# Designing a nanobody against the toxin RelE

The target is RelE, the toxin of an addiction module from candidate phyla bacteria.

Target sequence: MKFIYTKGFQKSFEKLSPKQQSQVENTLKKFALDPLNIMLKNHALHGKLTGFRAIKAANDLRIVFREEQGYIFVVLINVGTHNQIY

Starting nanobody: EVQLLESGGGLVQAGDSLRLSCAASGRTSRIKTMGWFRQAPGKEREFVAAIHLSDGITYYADSVKGRFTISRDNAKNTVYLQMNSLKPEDTAIYYCAASALRVSNSYDEENGYLYWGQGTQVTVSS

Co-folded model of the target and the binder:
Amino acid sequence: MKFIYTKGFQKSFEKLSPKQQSQVENTLKKFALDPLNIMLKNHALHGKLTGFRAIKAANDLRIVFREEQGYIFVVLINVGTHNQIY
Amino acid sequence: EVQLLESGGGLVQAGDSLRLSCAASGRTSRIKTMGWFRQAPGKEREFVAAIHLSDGITYYADSVKGRFTISRDNAKNTVYLQMNSLKPEDTAIYYCAASALRVSNSYDEENGYLYWGQGTQVTVSS
């Protein structure tokens, strides 16, 4: 799995606390090993975000992405809390 | 913001060594990965080397393995590229890059690096 880091994702990541950044990085490691791990809560998004997916990094922390070629490439779109994402 | 300043470029002969430096300033405590990319005339920019600042894990392009060594000095917020056994093919502008992410699966991709220096010229004559 290769990650494509959008500028939007990187800017949002930099605004997170050190603890939140660690949670996101650990989640991305788990995601790279098994993108369908049930604990990630990997799910499609709807409405304004139709076409994107999300995984759970912590209780109120989500990573928004688009997968390509069966998770060979993952475009990281955004990261943040519910209010920051939706 | 983070600012990156490269230095140490120059004109050398094939077989010579050269050491590049990249000094980071600004919000440097949040930088986790630093690396080097290069762009030869008429070519796309390519990955050279990267280092994780916390644990010192390194990555190299195949074309420079065994000749180039990336290292860090966290106290000075600086990374180095030691370039040994230089070849004319190593002639390029060398860019320092930095990321707030480890970029472990994509250390060789420009899109993982948000911050870039202006570059330093390395010219290797035959």

The site combines a target strand, Lys2 to Tyr5, with helical residues Lys7, Phe9, Gln10, Lys11, Phe13, Glu14, Gln21 and Glu25. The binder meets it with CDR1 (positions 30 and 32) and CDR3 (positions 100 to 115). Numbering is sequential along each chain.

Nothing here is measured: structures and outcomes alike are predictions. Each design is made from, and compared with, the best so far, called the reference.

## 1. A100V + N111W

Binder Ala100 rests against target Phe13 and Glu14. Binder Asn111 touches target Ile4 and hydrogen-bonds to Gln10 and the Tyr5 backbone. What does enlarging both do?

Result: Predicted affinity is lower. Val100 loses Phe13, and Trp111 loses the bond to Tyr5. Either loss could be responsible.

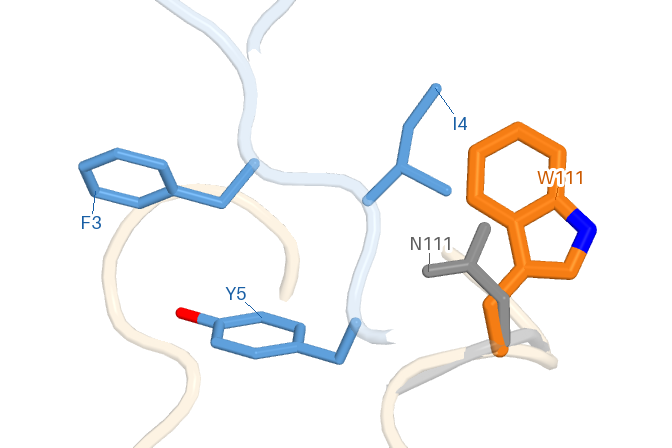
N111W beside target Phe3, Ile4 and Tyr5, with the old side chain gray, the new orange and the target blue. The close-ups each come from a single predicted structure, whose polar contacts are dashed; only those that persist from model to model count as bonds in the text.

## 2. S106P + E109S

Binder Ser106 hydrogen-bonds to the target's Phe3 backbone, and binder Glu109 forms a salt bridge with target Lys2. How do proline and serine compare?

Result: The pair is computed to be strongly unfavorable, with no reliable binding arrangement. Proline cannot donate a hydrogen bond and serine lacks a charge, so both links to the strand probably suffer.

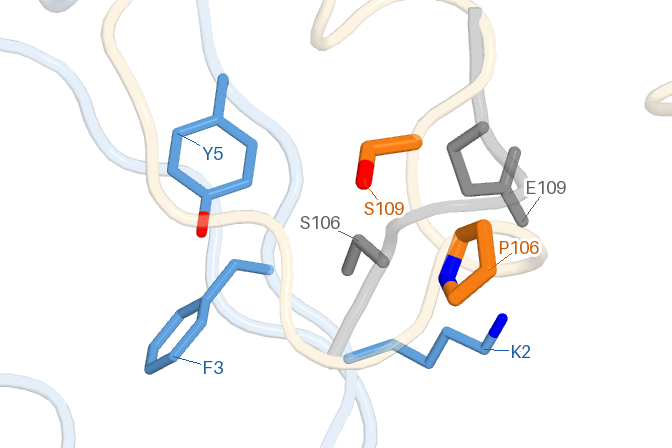
S106P + E109S overlaid on the earlier pose, near target Lys2, Phe3 and Tyr5.

## 3. S106N + L114I

Binder Ser106 bonds to target Phe3, while binder Leu114 lies against target Gln10 and Lys11, its backbone bonding to Gln10. What follows from two conservative mutations?

Result: Predicted affinity is much lower, and the binder's placement becomes uncertain. Asparagine's length or isoleucine's branching near the backbone may fit poorly.

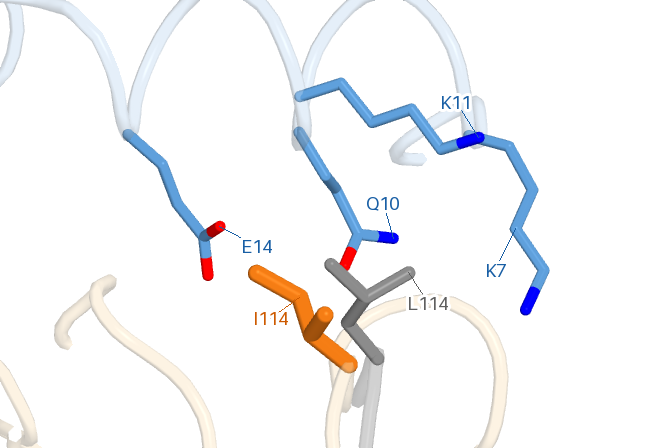
L114I among target Lys7, Gln10, Lys11 and Glu14.

## 4. K32Q + L114F

Binder Lys32 hydrogen-bonds to target Gln21, and binder Leu114 touches target Gln10 and Lys11. What if one becomes neutral and the other aromatic?

Result: This design is computed to be very unfavorable. Without a dependable complex, the lost charge and the bulky ring both remain possible causes.

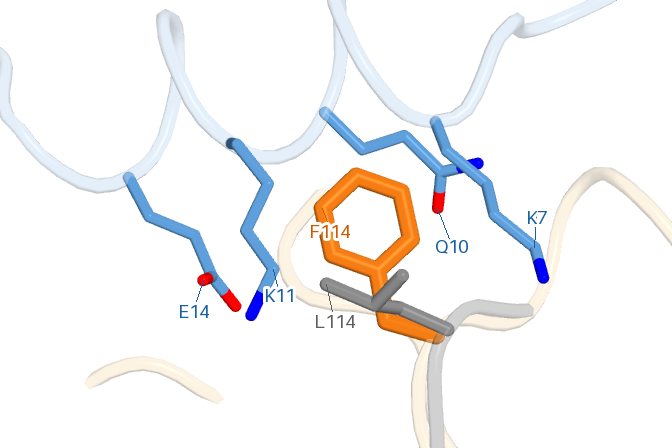
L114F overlaid on the earlier pose, near target Gln10 and Lys11.

## 5. A100M + V103L

Binder Ala100 contacts target Phe13 and Glu14, and binder Val103 contacts target Tyr5. How do longer hydrophobic side chains fare?

Result: Predicted affinity is higher, and this becomes the reference. Met100 touches Phe13 and Leu103 touches Tyr5. Binder Arg30 gains target Pro18, while binder Lys32 and Asn105 lose their respective holds on target Gln21 and Phe3. Flexible nonpolar chains may fit the aromatic rings better, though neither mutation is tested alone.

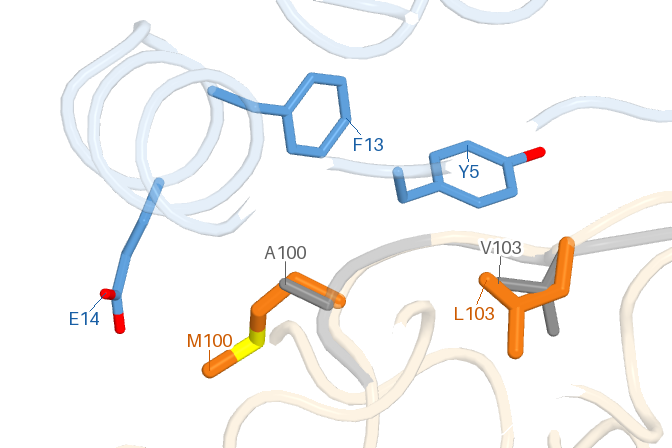
A100M + V103L with target Tyr5, Phe13 and Glu14.

## 6. N111I + Y113I

Binder Asn111 bonds to the target's Tyr5 backbone, whereas binder Tyr113 only grazes target Gln10. What happens with isoleucine at both?

Result: Predicted affinity falls sharply, and no clear docking emerges. Like tryptophan in design 1, isoleucine lacks the amide that bonds to the strand, a plausible cause, although both designs carry a second mutation.

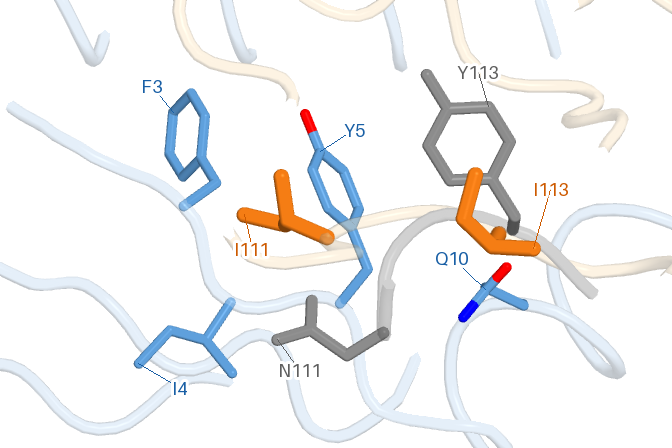
N111I + Y113I overlaid on the earlier pose, near target Ile4, Tyr5 and Gln10.

## 7. L101R + Y115I

Binder Leu101 sits among target Tyr5, Phe9 and Phe13, and binder Tyr115 hydrogen-bonds to target Glu14. What comes of adding a charge and removing a hydroxyl?

Result: The combination is computed to be highly unfavorable, leaving the binding mode unresolved. Arginine probably suits the nonpolar patch poorly, and isoleucine's side chain cannot bond to Glu14.

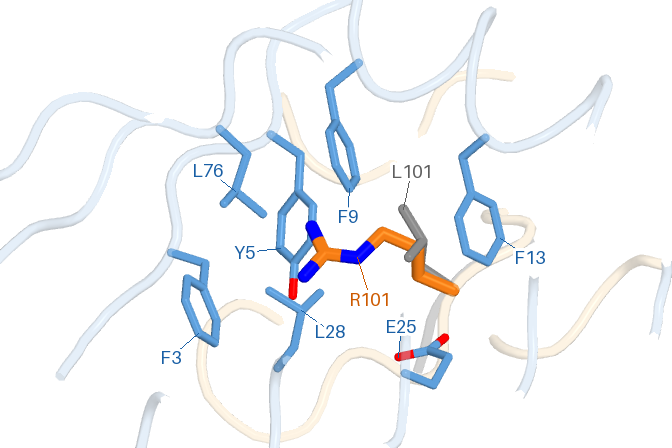
L101R overlaid on the earlier pose, among target Tyr5, Phe9 and Phe13.

## 8. R30D + Y115R

Binder Arg30 bonds to the target's Leu16 backbone and touches Pro18; binder Tyr115 bonds to target Glu14. How does rearranging charge here play out?

Result: Predicted affinity is far lower, with no trustworthy pose. Asp30 cannot donate arginine's hydrogen bond and may be repelled by Glu14, though losing Tyr115 could also matter.

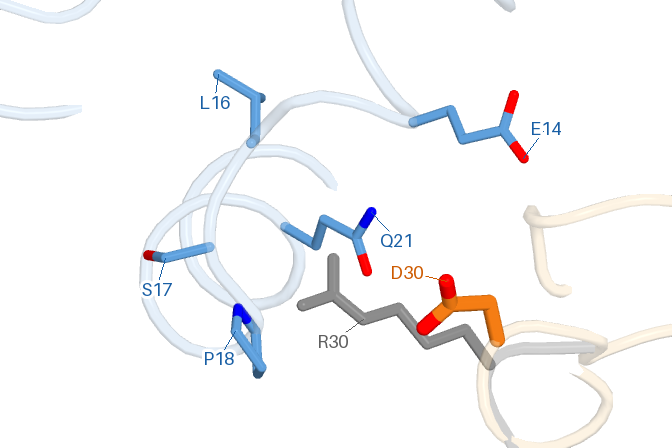
R30D overlaid on the earlier pose, near target Glu14, Leu16 and Pro18.

## 9. S106D

Binder Ser106 hydrogen-bonds to the target's Phe3 backbone. What does aspartate do in its place?

Result: Predicted affinity is about the same, so the reference stays. Asp106 instead touches and hydrogen-bonds to target Tyr5. Binder Lys32 gains a bond to target Gln21 and a salt bridge with Glu25, while binder Asp108 loses its bridge with target Lys2. Gains and losses may cancel.

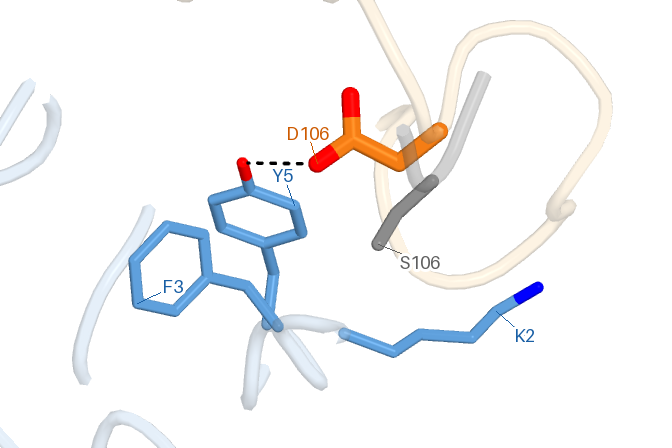
S106D beside target Lys2, Phe3 and Tyr5.

## 10. G112A

Binder Gly112 makes only glancing contact with target Tyr5 and Gln10. What is the effect of adding a methyl group?

Result: The mutation is computed to be neutral and is not kept. Ala112 and binder Ser106 now lean on Tyr5, and binder Lys32 engages target Gln21 and Glu25. These added contacts do not explain the unchanged outcome.

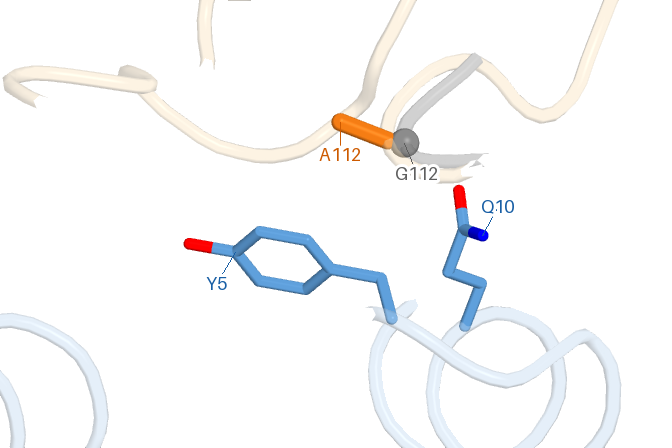
G112A beside target Tyr5 and Gln10.

## 11. K32H

In the reference, binder Lys32 scarcely reaches target Gln21. How does histidine compare?

Result: Predicted affinity is lower. His32 makes no lasting target contact. Shorter and mostly uncharged, it probably cannot reach target Gln21 and Glu25 as lysine does in designs 9 and 10.

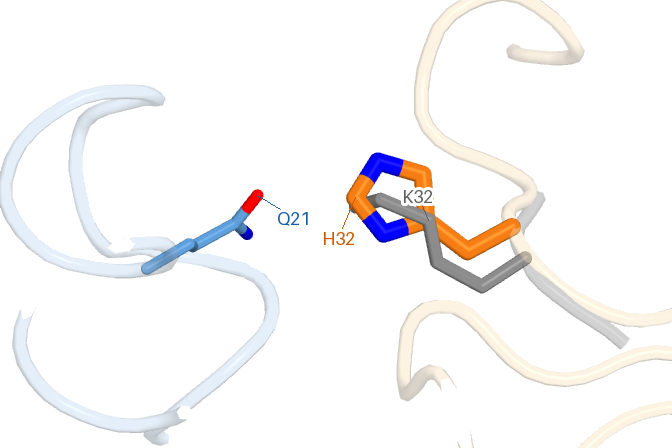
K32H near target Gln21.

## 12. R102K + S104T

Binder Arg102 bonds through its backbone to target Glu25, and binder Ser104 brushes target Tyr5. What if each becomes a close chemical relative?

Result: The exchange is computed to be unfavorable. Lys102 retains the backbone bond, and Thr104 has no consistent target partner. So small a shift in contacts leaves the cause unclear.

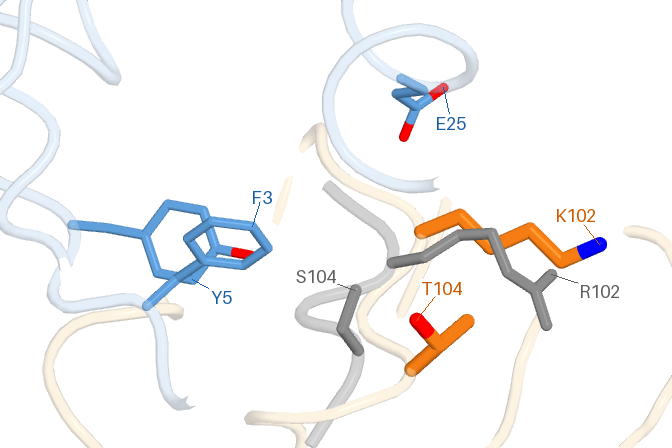
R102K + S104T with target Phe3, Tyr5 and Glu25.

## 13. L101R + D108Y

Binder Leu101 contacts target Tyr5, Phe9 and Phe13, and binder Asp108 pairs with target Lys2. How do arginine and tyrosine fare there?

Result: Predicted affinity drops steeply, and the binder cannot be placed reliably. Tyrosine cannot form the salt bridge. Together with design 7, this suggests that the aromatic patch disfavors charge, although L101R is never isolated.

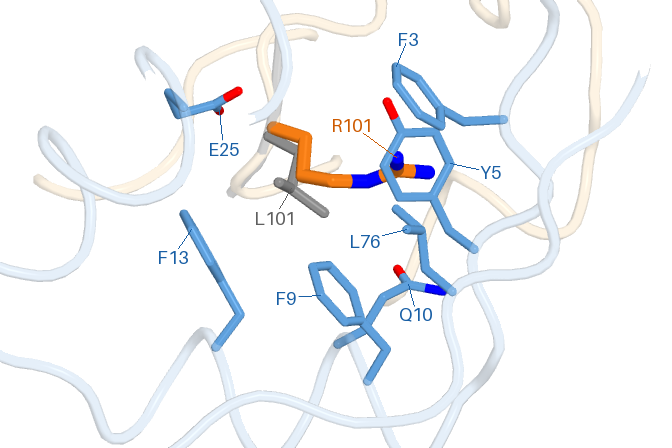
L101R overlaid on the earlier pose, facing target Tyr5, Phe9, Gln10 and Phe13.

## 14. N105E + S106F

Binder Asn105 lightly touches target Met1 and Lys2, and binder Ser106 bonds to the target's Phe3 backbone. What do an acid and an aromatic ring bring?

Result: They are computed to be strongly unfavorable. Glu105 meets target Ser22, Glu25 and Lys29, and Phe106 meets target Phe3, Glu25 and Lys29. Binder Arg102 loses its bond to Glu25, and binder Asp108 and Glu109 lose contacts with Lys2. The loop appears displaced, perhaps to make room for the ring.

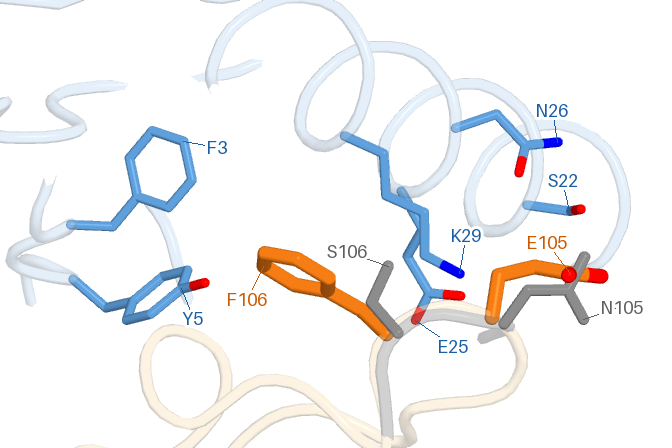
N105E + S106F near target Phe3, Ser22, Glu25 and Lys29, with the old binder overlaid on the new pose.

## 15. M100S + G112A

Binder Met100 lies against target Phe13, and binder Gly112 skims target Tyr5 and Gln10. What happens when one shrinks and the other grows?

Result: The pair is computed to be favorable and becomes the reference. Ser100 keeps Phe13 and also touches and hydrogen-bonds to target Glu14, while Ala112 rests on Tyr5. Binder Arg30 leaves target Leu16 and Pro18 for a salt bridge with Glu14, and binder Lys32 pairs with target Glu25. Since G112A alone is neutral, the gain probably comes from serine or from the combination.

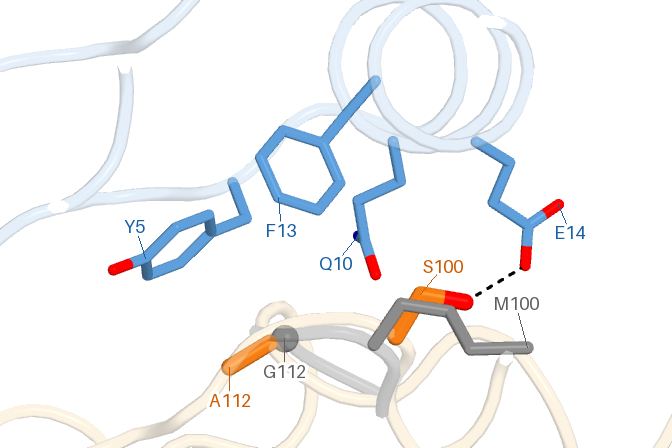
M100S + G112A with target Tyr5, Gln10, Phe13 and Glu14.

## 16. S106L

Binder Ser106 now sits against target Tyr5. How does leucine do here?

Result: Predicted affinity is much lower. Leu106 contacts target Lys2 and Phe3 instead, binder Asp108 loses its bridge with Lys2, and binder Leu101 gains target Glu25. A bulky nonpolar chain probably fits badly beside Tyr5. The lost bridge alone is an unlikely cause, since design 9 tolerates that loss.

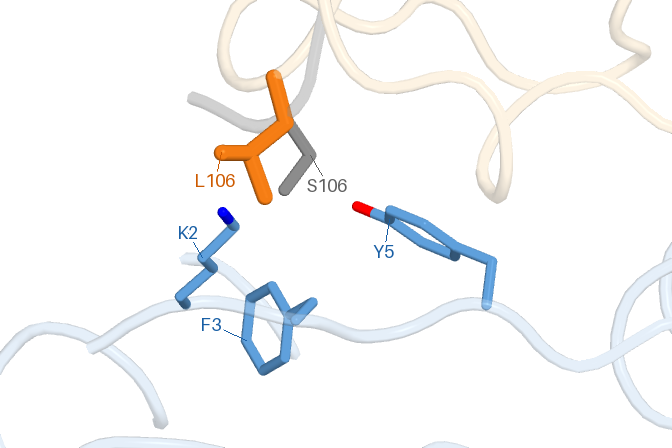
S106L beside target Lys2, Phe3 and Tyr5.

## 17. S106D

With binder Ser106 against target Tyr5, what does aspartate do in a reference carrying Ser100 and Ala112?

Result: Predicted affinity is higher, and the mutation is kept. Asp106 touches Tyr5 and adds a hydrogen bond to it, while binder Leu103 loses Tyr5 and binder Asp108 loses its bridge with target Lys2. In design 9, aspartate trades one hydrogen bond for another. Here serine has no Phe3 bond to give up, which may explain the difference.

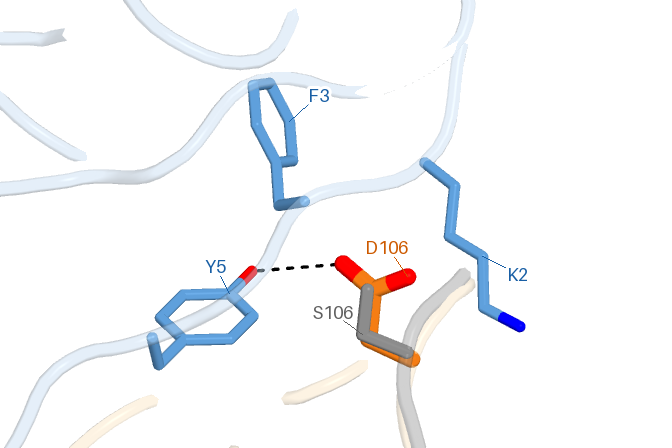
S106D with target Lys2, Phe3 and Tyr5.

## What this target wants from a binder

Design 17 is the best overall, carrying A100S + V103L + S106D + G112A relative to the start. Its predicted affinity is far higher than the starting nanobody's, and its interface is modelled with confidence.

Final sequence: EVQLLESGGGLVQAGDSLRLSCAASGRTSRIKTMGWFRQAPGKEREFVAAIHLSDGITYYADSVKGRFTISRDNAKNTVYLQMNSLKPEDTAIYYCAASSLRLSNDYDEENAYLYWGQGTQVTVSS

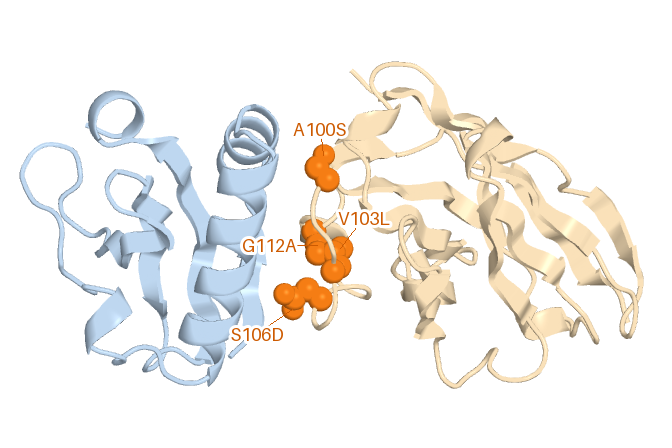
The final complex, with the target pale blue, the binder pale orange and side chains that differ from the start as orange spheres.

The predictions favor a nonpolar center surrounded by polar contacts. Binder Leu101 covers target Tyr5 and Phe13, and Ala112 adds a small contact with Tyr5. Leu103 is carried along, but its own contribution is unknown.

On the helical side, target Glu14 is best met by hydroxyls at binder positions 100 and 115 and arginine at 30. Binder Lys32 supplies a long, positive side chain for target Gln21 and Glu25. Binder Arg102 and Leu114 bond through their backbones to target Glu25 and Gln10, respectively.

Along the strand, the predictions favor binder Asn111 for the target's Tyr5 backbone, binder Glu109 for target Lys2, and serine or aspartate at binder position 106. Aspartate is preferred once Ser100 and Ala112 are present.

Single mutations argue against histidine at 32 and leucine at 106. Paired mutations argue, less directly, against arginine at 101, an acid at 30, hydrophobic residues at 111, proline, asparagine or phenylalanine at 106, and replacing binder Leu114 or Tyr115. A mutation computed to be neutral can be worth retrying after its surroundings change.